Student: The target is a beta-xylosidase C-terminal concanavalin A-like domain-containing protein from Xylariales.

Target sequence: MQFSPRKSGYEAGIVIWWSQYSYASYGLTLRERPDGEQVLTMASRVPTGKAGEMTLRHLDLKANGKENTVPKILLGDIIQLRIETTPTEYSLSFEFQGYESTCRIQARDLTVMPPIGGAFCGAMFGVYSFGRGEPVLDPADFFDFIIKAT

Starting minibinder: GRYVYRYTRLFRFDDDDDDDDDTVVVRLVVTDEDGKEVVFYAEVIKENGKYRVRLWQDGDNYRLNVFFNPDDDEIFVYLQYDDDDD

Computed backbone of the complex, before any changes:
Amino acid sequence: MQFSPRKSGYEAGIVIWWSQYSYASYGLTLRERPDGEQVLTMASRVPTGKAGEMTLRHLDLKANGKENTVPKILLGDIIQLRIETTPTEYSLSFEFQGYESTCRIQARDLTVMPPIGGAFCGAMFGVYSFGRGEPVLDPADFFDFIIKAT
Amino acid sequence: GRYVYRYTRLFRFDDDDDDDDDTVVVRLVVTDEDGKEVVFYAEVIKENGKYRVRLWQDGDNYRLNVFFNPDDDEIFVYLQYDDDDD
Repeated sequence: MQFSPRKSGYEAGIVIWWSQYSYASYGLTLRERPDGEQVLTMASRVPTGKAGEMTLRHLDLKANGKENTVPKILLGDIIQLRIETTPTEYSLSFEFQGYESTCRIQARDLTVMPPIGGAFCGAMFGVYSFGRGEPVLDPADFFDFIIKAT
Repeated sequence: GRYVYRYTRLFRFDDDDDDDDDTVVVRLVVTDEDGKEVVFYAEVIKENGKYRVRLWQDGDNYRLNVFFNPDDDEIFVYLQYDDDDD
């Protein structure tokens, strides 16, 4: 994926979708800290097993790089994104310059009955963009998207 | 958080043209609760069993999704209102 979020709240990445109440995502975003500093993060959303409830976490991408930290990712850098599935588990991963980070989702935590409406037929896999606030004209580009099942 | 404005559209990449690339372009104009029109764009190119996608949007609090069903050569374009505050 190549994506350059120039404004806080614009996000793009990979998604596993069960319903509007239960999905997992992993995307590149620009986050504004309380002091006004803007930081590139990988934002993960992992279902808890309750409809409409997901845990949001941010992985900071400005790491110093030499010890066990994430390599510094700049706007416009290409990152690799991966979706993998097994009968009991899904995973969302990113990789950049040999660093890899994976979010694991238990299938039973994703496949929760929605409180109203219907789910799609089975889990769906794809890509997304999410905008908040003012228009963002920088597109998200995904190249060679591949889904592997095991 | 959840007020849902849903738009879903199924596209199939039809089979065997001898043409090289199969391309789907989706441009959605959505009127929000304030009567404001916002635009969402998805371009999907299938090439050698792989997908290239370009997404961009002129709307706030919307999640634009492209889902893949490679077995049936289908995609779903799914737009949902999402006021997730992080």

Tutor: All structures and binding effects here are computed and would need experiments to confirm them.

Student: The first step changes binder Arg2 to Ile, Arg63 to Lys and Phe68 to Asn. Arg2 has no lasting contact, Arg63 meets target Tyr23, Tyr128 and Phe130, and Phe68 covers target Gly126, Val127 and Phe145. Is the binder less effective?

Tutor: Yes, far less, the model predicts. Lys63 keeps only target Phe130, losing a hydrogen bond to Tyr23, and Asn68 shifts to target Ile147. Reduced hydrophobic contact probably contributes. The starting design remains the parent sequence.

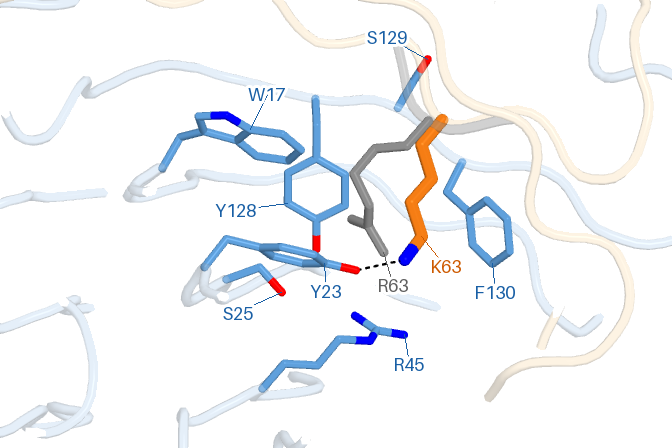
Arg63 to Lys near target Tyr23, Tyr128 and Phe130, with the old side chain gray, the new orange and the target blue. Here and below, any dashes link polar atoms that lie close in one sampled model; the text follows the consensus of the predictions, so the two can differ.

Student: What is the effect of Gln57 to Lys, Tyr62 to Val and Tyr78 to Phe? Gln57 hydrogen-bonds to target Ser129, Tyr62 grazes that strand, and Tyr78 meets target Trp17 and Phe120.

Tutor: Strongly negative, in the prediction. Lys57 moves to target Phe130 and Gly131, and Val62 stays peripheral. Phe78 loses steady contact, which may be part of the cost.

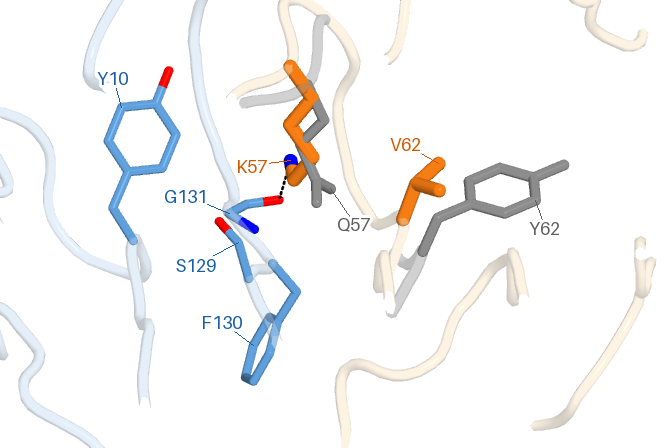
Gln57 to Lys and Tyr62 to Val beside target Ser129, Phe130 and Gly131.

Student: How do Lys50 to Arg, Asp58 to Asn and Gln80 to Leu alter recognition? Lys50 lies against target Asp144 and Ile146, Asp58 brushes target Pro135, and Gln80 meets target Gln20.

Tutor: Predicted recognition improves, and this becomes the parent sequence. Arg50 keeps its partners, Asn58 settles against target Pro135, and Leu80 reaches target Trp17. Leucine suits an aromatic face, though no replacement can be credited alone.

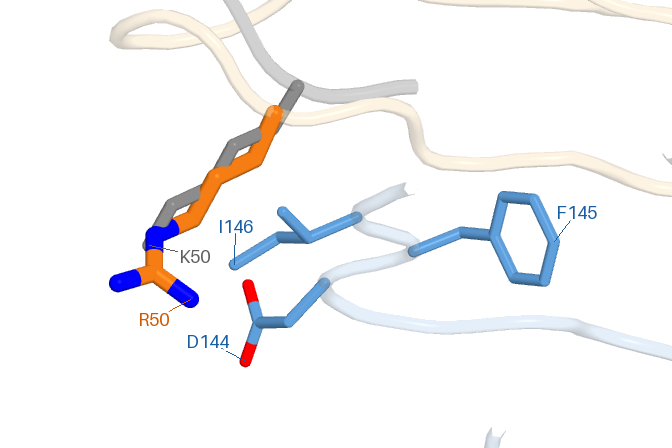
Lys50 to Arg beside target Asp144 and Ile146.

Student: Do Val29 to Thr, Val30 to Ile and Leu64 to Asn give a stronger or weaker binder? Only Leu64 holds the target, through backbone pairing with its Ser129.

Tutor: A weaker one, as modelled. The pairing survives, so these residues' contacts don't explain it. Asparagine may be less comfortable in a strand.

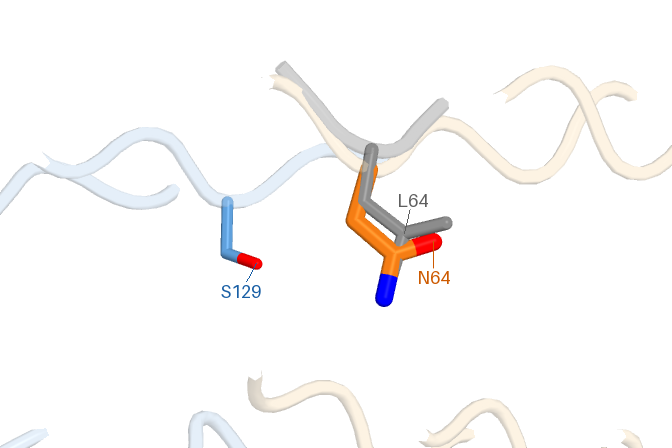
Leu64 to Asn opposite target Ser129.

Student: Does Leu64 to Asn favour binding when combined with Asn65 to Phe and Phe76 to Tyr? Asn65 skims target Trp17, Val127 and Tyr128, while Phe76 now has no steady partner.

Tutor: The set disfavours predicted binding. Phe65 gains target Val15, Trp17 and Tyr128, and Tyr76 grazes target Met124, yet this isn't enough. Asn64, shared with the previous step, is a suspect.

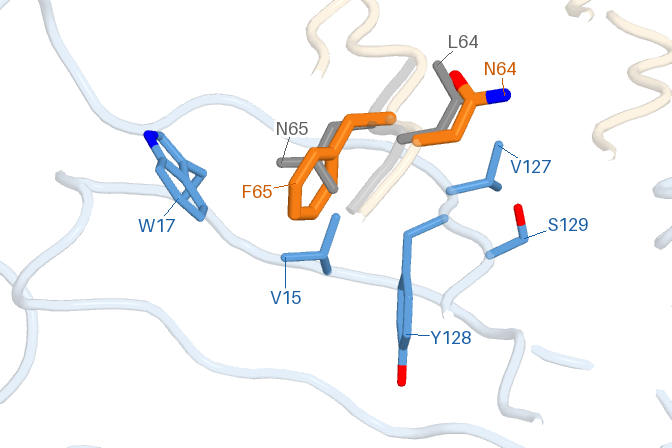
Asn65 to Phe and Leu64 to Asn near target Trp17, Tyr128 and Ser129.

Student: Do Tyr5 to Ile, Gln57 to Asn and Tyr62 to Leu tighten or loosen the complex? Tyr5 rests on target Gln20, Gln57 hydrogen-bonds to target Ser129, and Tyr62's backbone pairs with target Gly131.

Tutor: They loosen the modelled complex. Leu62 keeps its pairing, but the smaller Ile5 and Asn57 make only glancing contact, which may contribute.

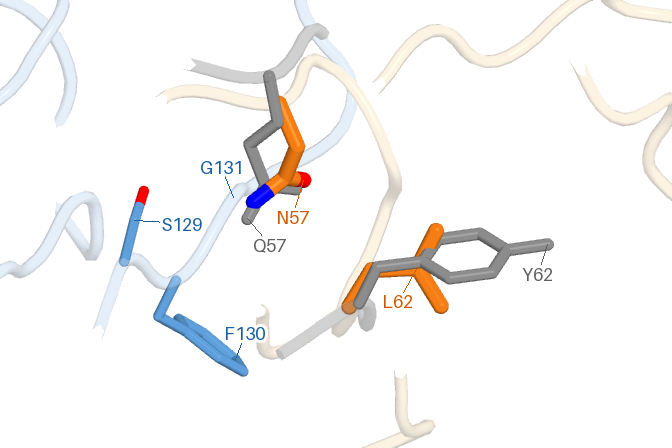
Gln57 to Asn and Tyr62 to Leu beside target Ser129 and Gly131.

Student: Do Arg52 to His, Asn58 to Val and Phe68 to Tyr make the binder less effective? Arg52 meets target Phe143, Asn58 target Pro135, and Phe68 target Gly126, Val127, Phe145 and Ile147.

Tutor: Yes, by the prediction. His52 and Val58 keep their partners, but Tyr68 loses target Gly126 and Val127. Its hydroxyl may suit that nonpolar patch poorly.

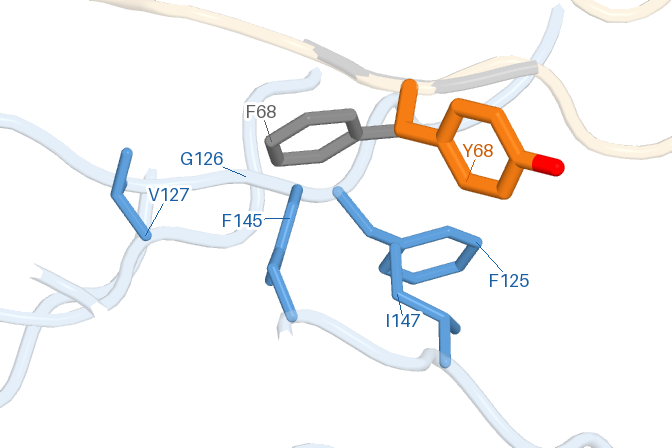
Phe68 to Tyr near target Val127, Phe145 and Ile147.

Student: What is the effect of Leu28 to Glu, Gln57 to Val and Phe76 to Tyr? Only Gln57 has steady contact, hydrogen-bonding to target Ser129.

Tutor: Positive, as computed, so this is the new parent sequence. Glu28 stays off the interface, Val57 gives up the hydrogen bonds, and Tyr76 settles on target Met124. Elsewhere, binder Tyr5 hydrogen-bonds to target Trp17. Gln57's bonds therefore seem dispensable, but Tyr76 also appears in an earlier weaker variant, so credit is uncertain.

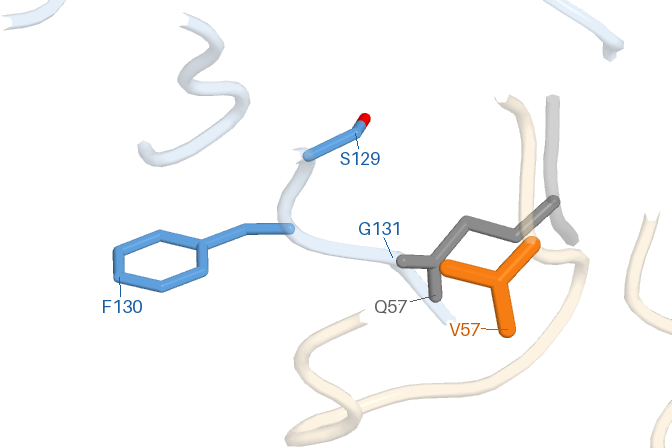
Gln57 to Val beside target Ser129 and Gly131.

Student: How do Tyr51 to Leu, Val53 to Ile and Asp60 to Gln alter recognition? Tyr51's backbone pairs with target Asp144 and Phe145, Val53 meets target Val127 and Phe142, and Asp60 hydrogen-bonds to target Gly133.

Tutor: Predicted recognition is essentially unchanged, and the parent sequence stays. Leu51 and Ile53 keep their backbone pairing and reach target Phe145, perhaps offsetting Gln60's lost hydrogen bond.

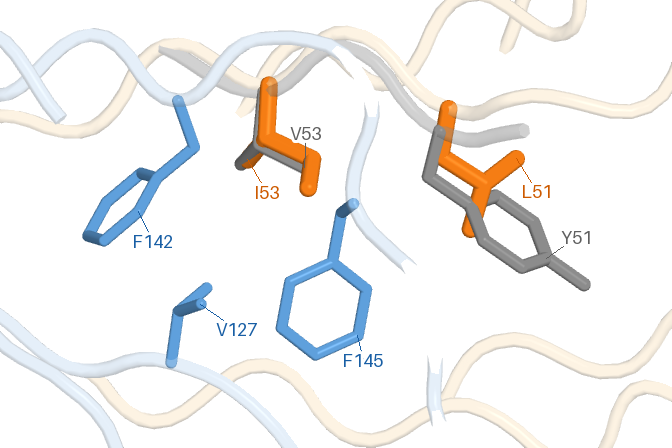
Val53 to Ile and Tyr51 to Leu near target Val127, Phe142 and Phe145.

Student: Is the binder stronger or weaker with Leu55 to Tyr, Asp60 to Tyr and Arg63 to Val? Leu55 nestles among target Val127, Tyr128, Ser129 and Phe142, Asp60 holds target Gly133, and Arg63 spans target Trp17, Tyr23, Tyr128 and Phe130.

Tutor: Much weaker, in the model. Tyr55 adds a hydrogen bond to target Tyr128, but its bulk may disturb binder Val53, which loses target Val127. Tyr60 shifts to target Arg132, and the short Val63 loses target Trp17 and Tyr23.

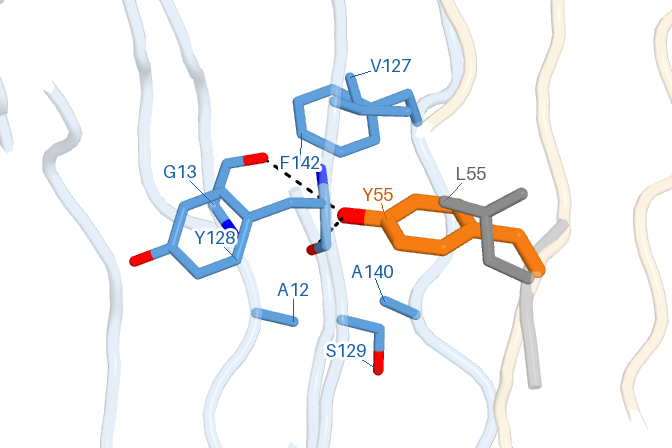
Leu55 to Tyr among target Val127, Tyr128 and Phe142.

Student: Do Val53 to Glu, Arg54 to Ser and Tyr78 to Arg favour binding? Val53 meets target Val127 and Phe142, Arg54 forms a salt bridge with target Asp141, and Tyr78 now rests on target Met124.

Tutor: They are predicted to disfavour it. Glu53 and Arg78 keep their partners but put charges against nonpolar groups, while Ser54 offers only a hydrogen bond to target Asp141. Any of these could be costly.

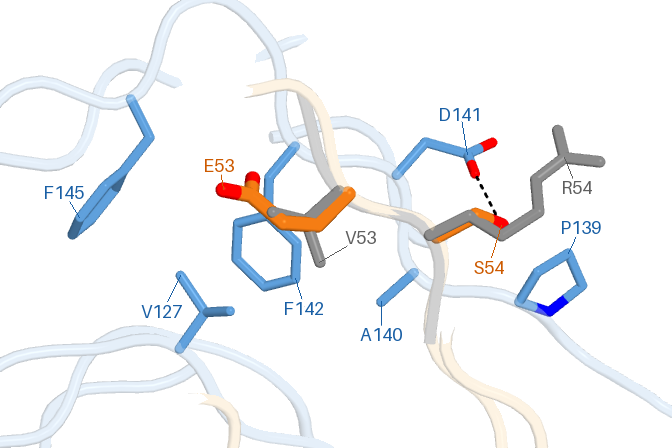
Val53 to Glu and Arg54 to Ser near target Val127, Asp141 and Phe142.

Student: Do Arg50 to Ser, Arg52 to Leu and Asp60 to Arg tighten or loosen the complex? Their present target partners are Asp144 and Ile146, Phe143, and Gly133, respectively.

Tutor: Neither; the modelled binding is about the same, and nothing is carried forward. Ser50 hydrogen-bonds to target Asp144, Leu52 loses target Phe143, and Arg60 keeps target Gly133 while adding Glu134. That bond is to backbone, perhaps why either charge serves.

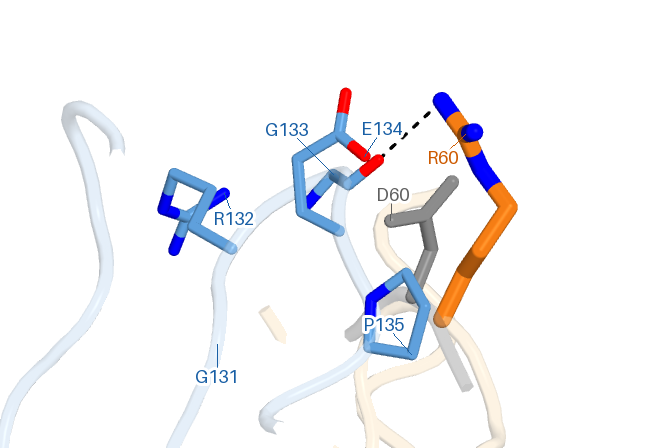
Asp60 to Arg beside target Gly133 and Glu134.

Student: Do Arg2 to Val, Tyr51 to Phe and Gly59 to Ala make the binder less effective? Arg2 brushes target Tyr21, Tyr51 pairs with target Asp144 and Phe145, and Gly59 skims target Gly131 and Arg132.

Tutor: No, it is predicted to be about equally effective, so the parent sequence stands. Val2 stays peripheral and Ala59 gains a backbone bond to target Arg132. Phe51 keeps its pairing, suggesting the hydroxyl is unnecessary.

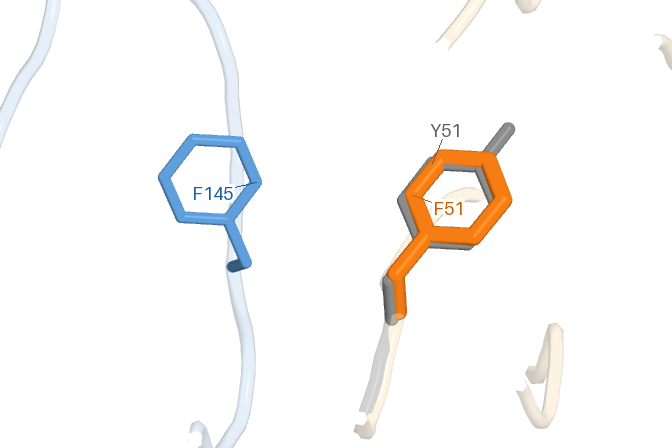
Tyr51 to Phe beside target Phe145.

Student: What is the effect of Arg63 to Gly, Asn65 to Val and Phe68 to Ile? Arg63 spans the target's aromatic cluster, Asn65 skims it, and Phe68 covers the patch around target Val127.

Tutor: Negative, as computed. Val65 gains target Tyr128, but Gly63 has no side chain to offer, and Ile68 keeps only target Phe145 from its patch. Both positions probably need more reach.

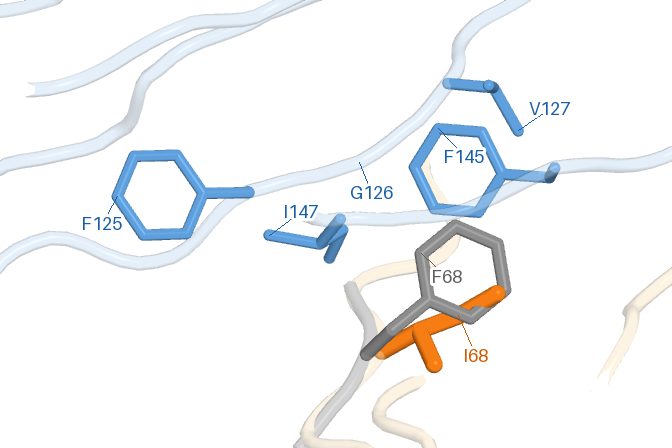
Phe68 to Ile near target Val127, Phe145 and Ile147.

Student: How do Arg50 to Ala, Asp60 to Asn and Tyr62 to Leu alter recognition? Arg50 meets target Asp144 and Ile146, while Asp60 and Tyr62 bond to the backbone of target Gly133 and Gly131.

Tutor: Predicted recognition worsens. Asn60 keeps its bond, Ala50 loses target Ile146, and Leu62 loses its pairing. Ser50 also lacks that Ile146 contact in a neutral variant, so suspicion leans toward Leu62.

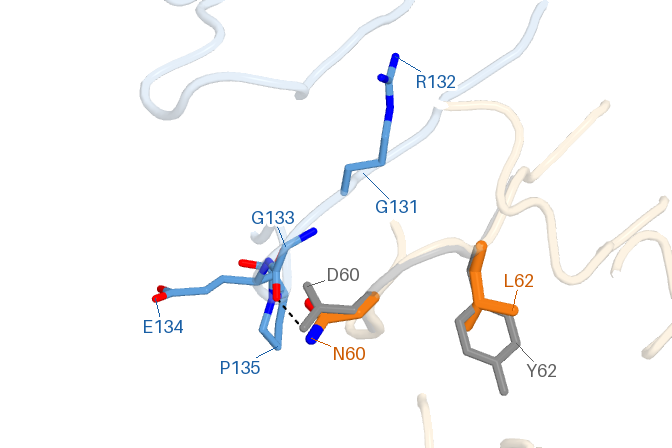
Asp60 to Asn and Tyr62 to Leu along target Gly131 to Pro135.

Student: Do Arg50 to Asn, Arg54 to Val and Phe67 to Tyr give a stronger or weaker binder? Arg50 and Arg54 engage target Asp144 and Asp141, and Phe67 meets target Val15, Trp17, Met124 and Phe125.

Tutor: A weaker one, the model says. Asn50 loses target Asp144, Val54 cannot form the salt bridge, and Tyr67 loses target Val15. Both charge pairing and nonpolar fit may suffer.

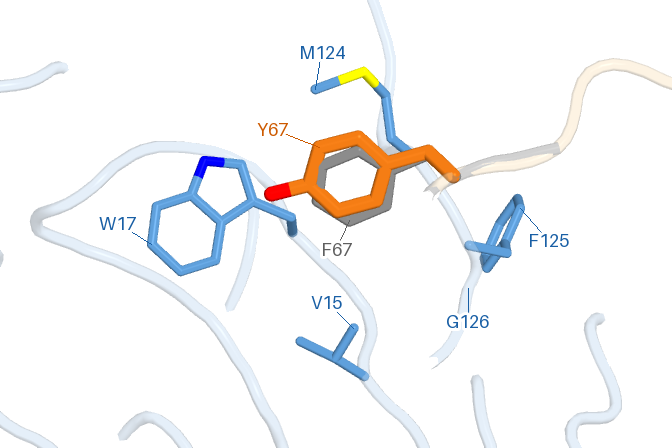
Phe67 to Tyr near target Val15, Trp17 and Met124.

Student: Do Arg50 to Tyr, Arg54 to Asn and Leu55 to Ser favour binding? The arginines sit by those same target aspartates, and Leu55 lies between target Val127 and Phe142.

Tutor: They disfavour predicted binding. Tyr50 keeps its partners, but Asn54 trades the salt bridge for a hydrogen bond, and Ser55 keeps only its backbone bond to target Ala140, probably leaving a hydrophobic gap.

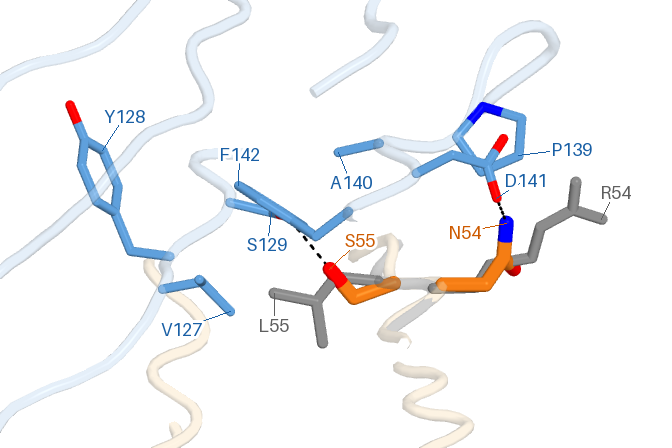
Leu55 to Ser and Arg54 to Asn near target Val127, Asp141 and Phe142.

Student: Which design is best overall?

Tutor: The one carrying Lys50 to Arg, Asp58 to Asn, Gln80 to Leu, Leu28 to Glu, Gln57 to Val and Phe76 to Tyr. It is predicted to bind far better than the start, with a confidently modelled interface.

Final sequence: GRYVYRYTRLFRFDDDDDDDDDTVVVREVVTDEDGKEVVFYAEVIKENGRYRVRLWVNGDNYRLNVFFNPDDDEIYVYLLYDDDDD

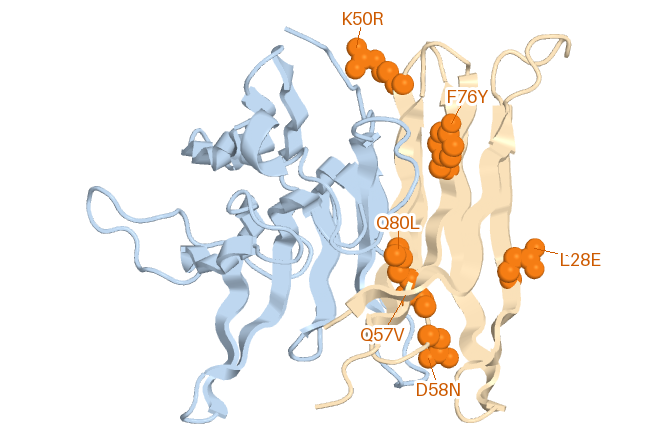
The final complex, with the target pale blue, the binder pale orange and side chains that differ from the start as orange spheres.

Student: What does this target want from a binder?

Tutor: The predictions favour strands that pair with its backbone: binder positions 51, 53 and 55 along target Ala140 to Phe145, and 62, 64, 66 and 68 along target Phe125 to Gly131. They favour aliphatic side chains at binder 53 and 55 against target Val127 and Phe142, and phenylalanines at 67 and 68 on the nonpolar patches. Binder Arg54 suits target Asp141, the long Arg63 suits the aromatic cluster, and Tyr76 and Leu80 cover target Met124 and Trp17.

Binder positions 51 and 60 look more tolerant. The predictions argue against shortening Arg54 or Arg63, replacing Tyr62 or Phe68, or introducing Glu53, Asn64, or a much larger or smaller residue at 55. Since replacements come in groups, each of these preferences is an inference.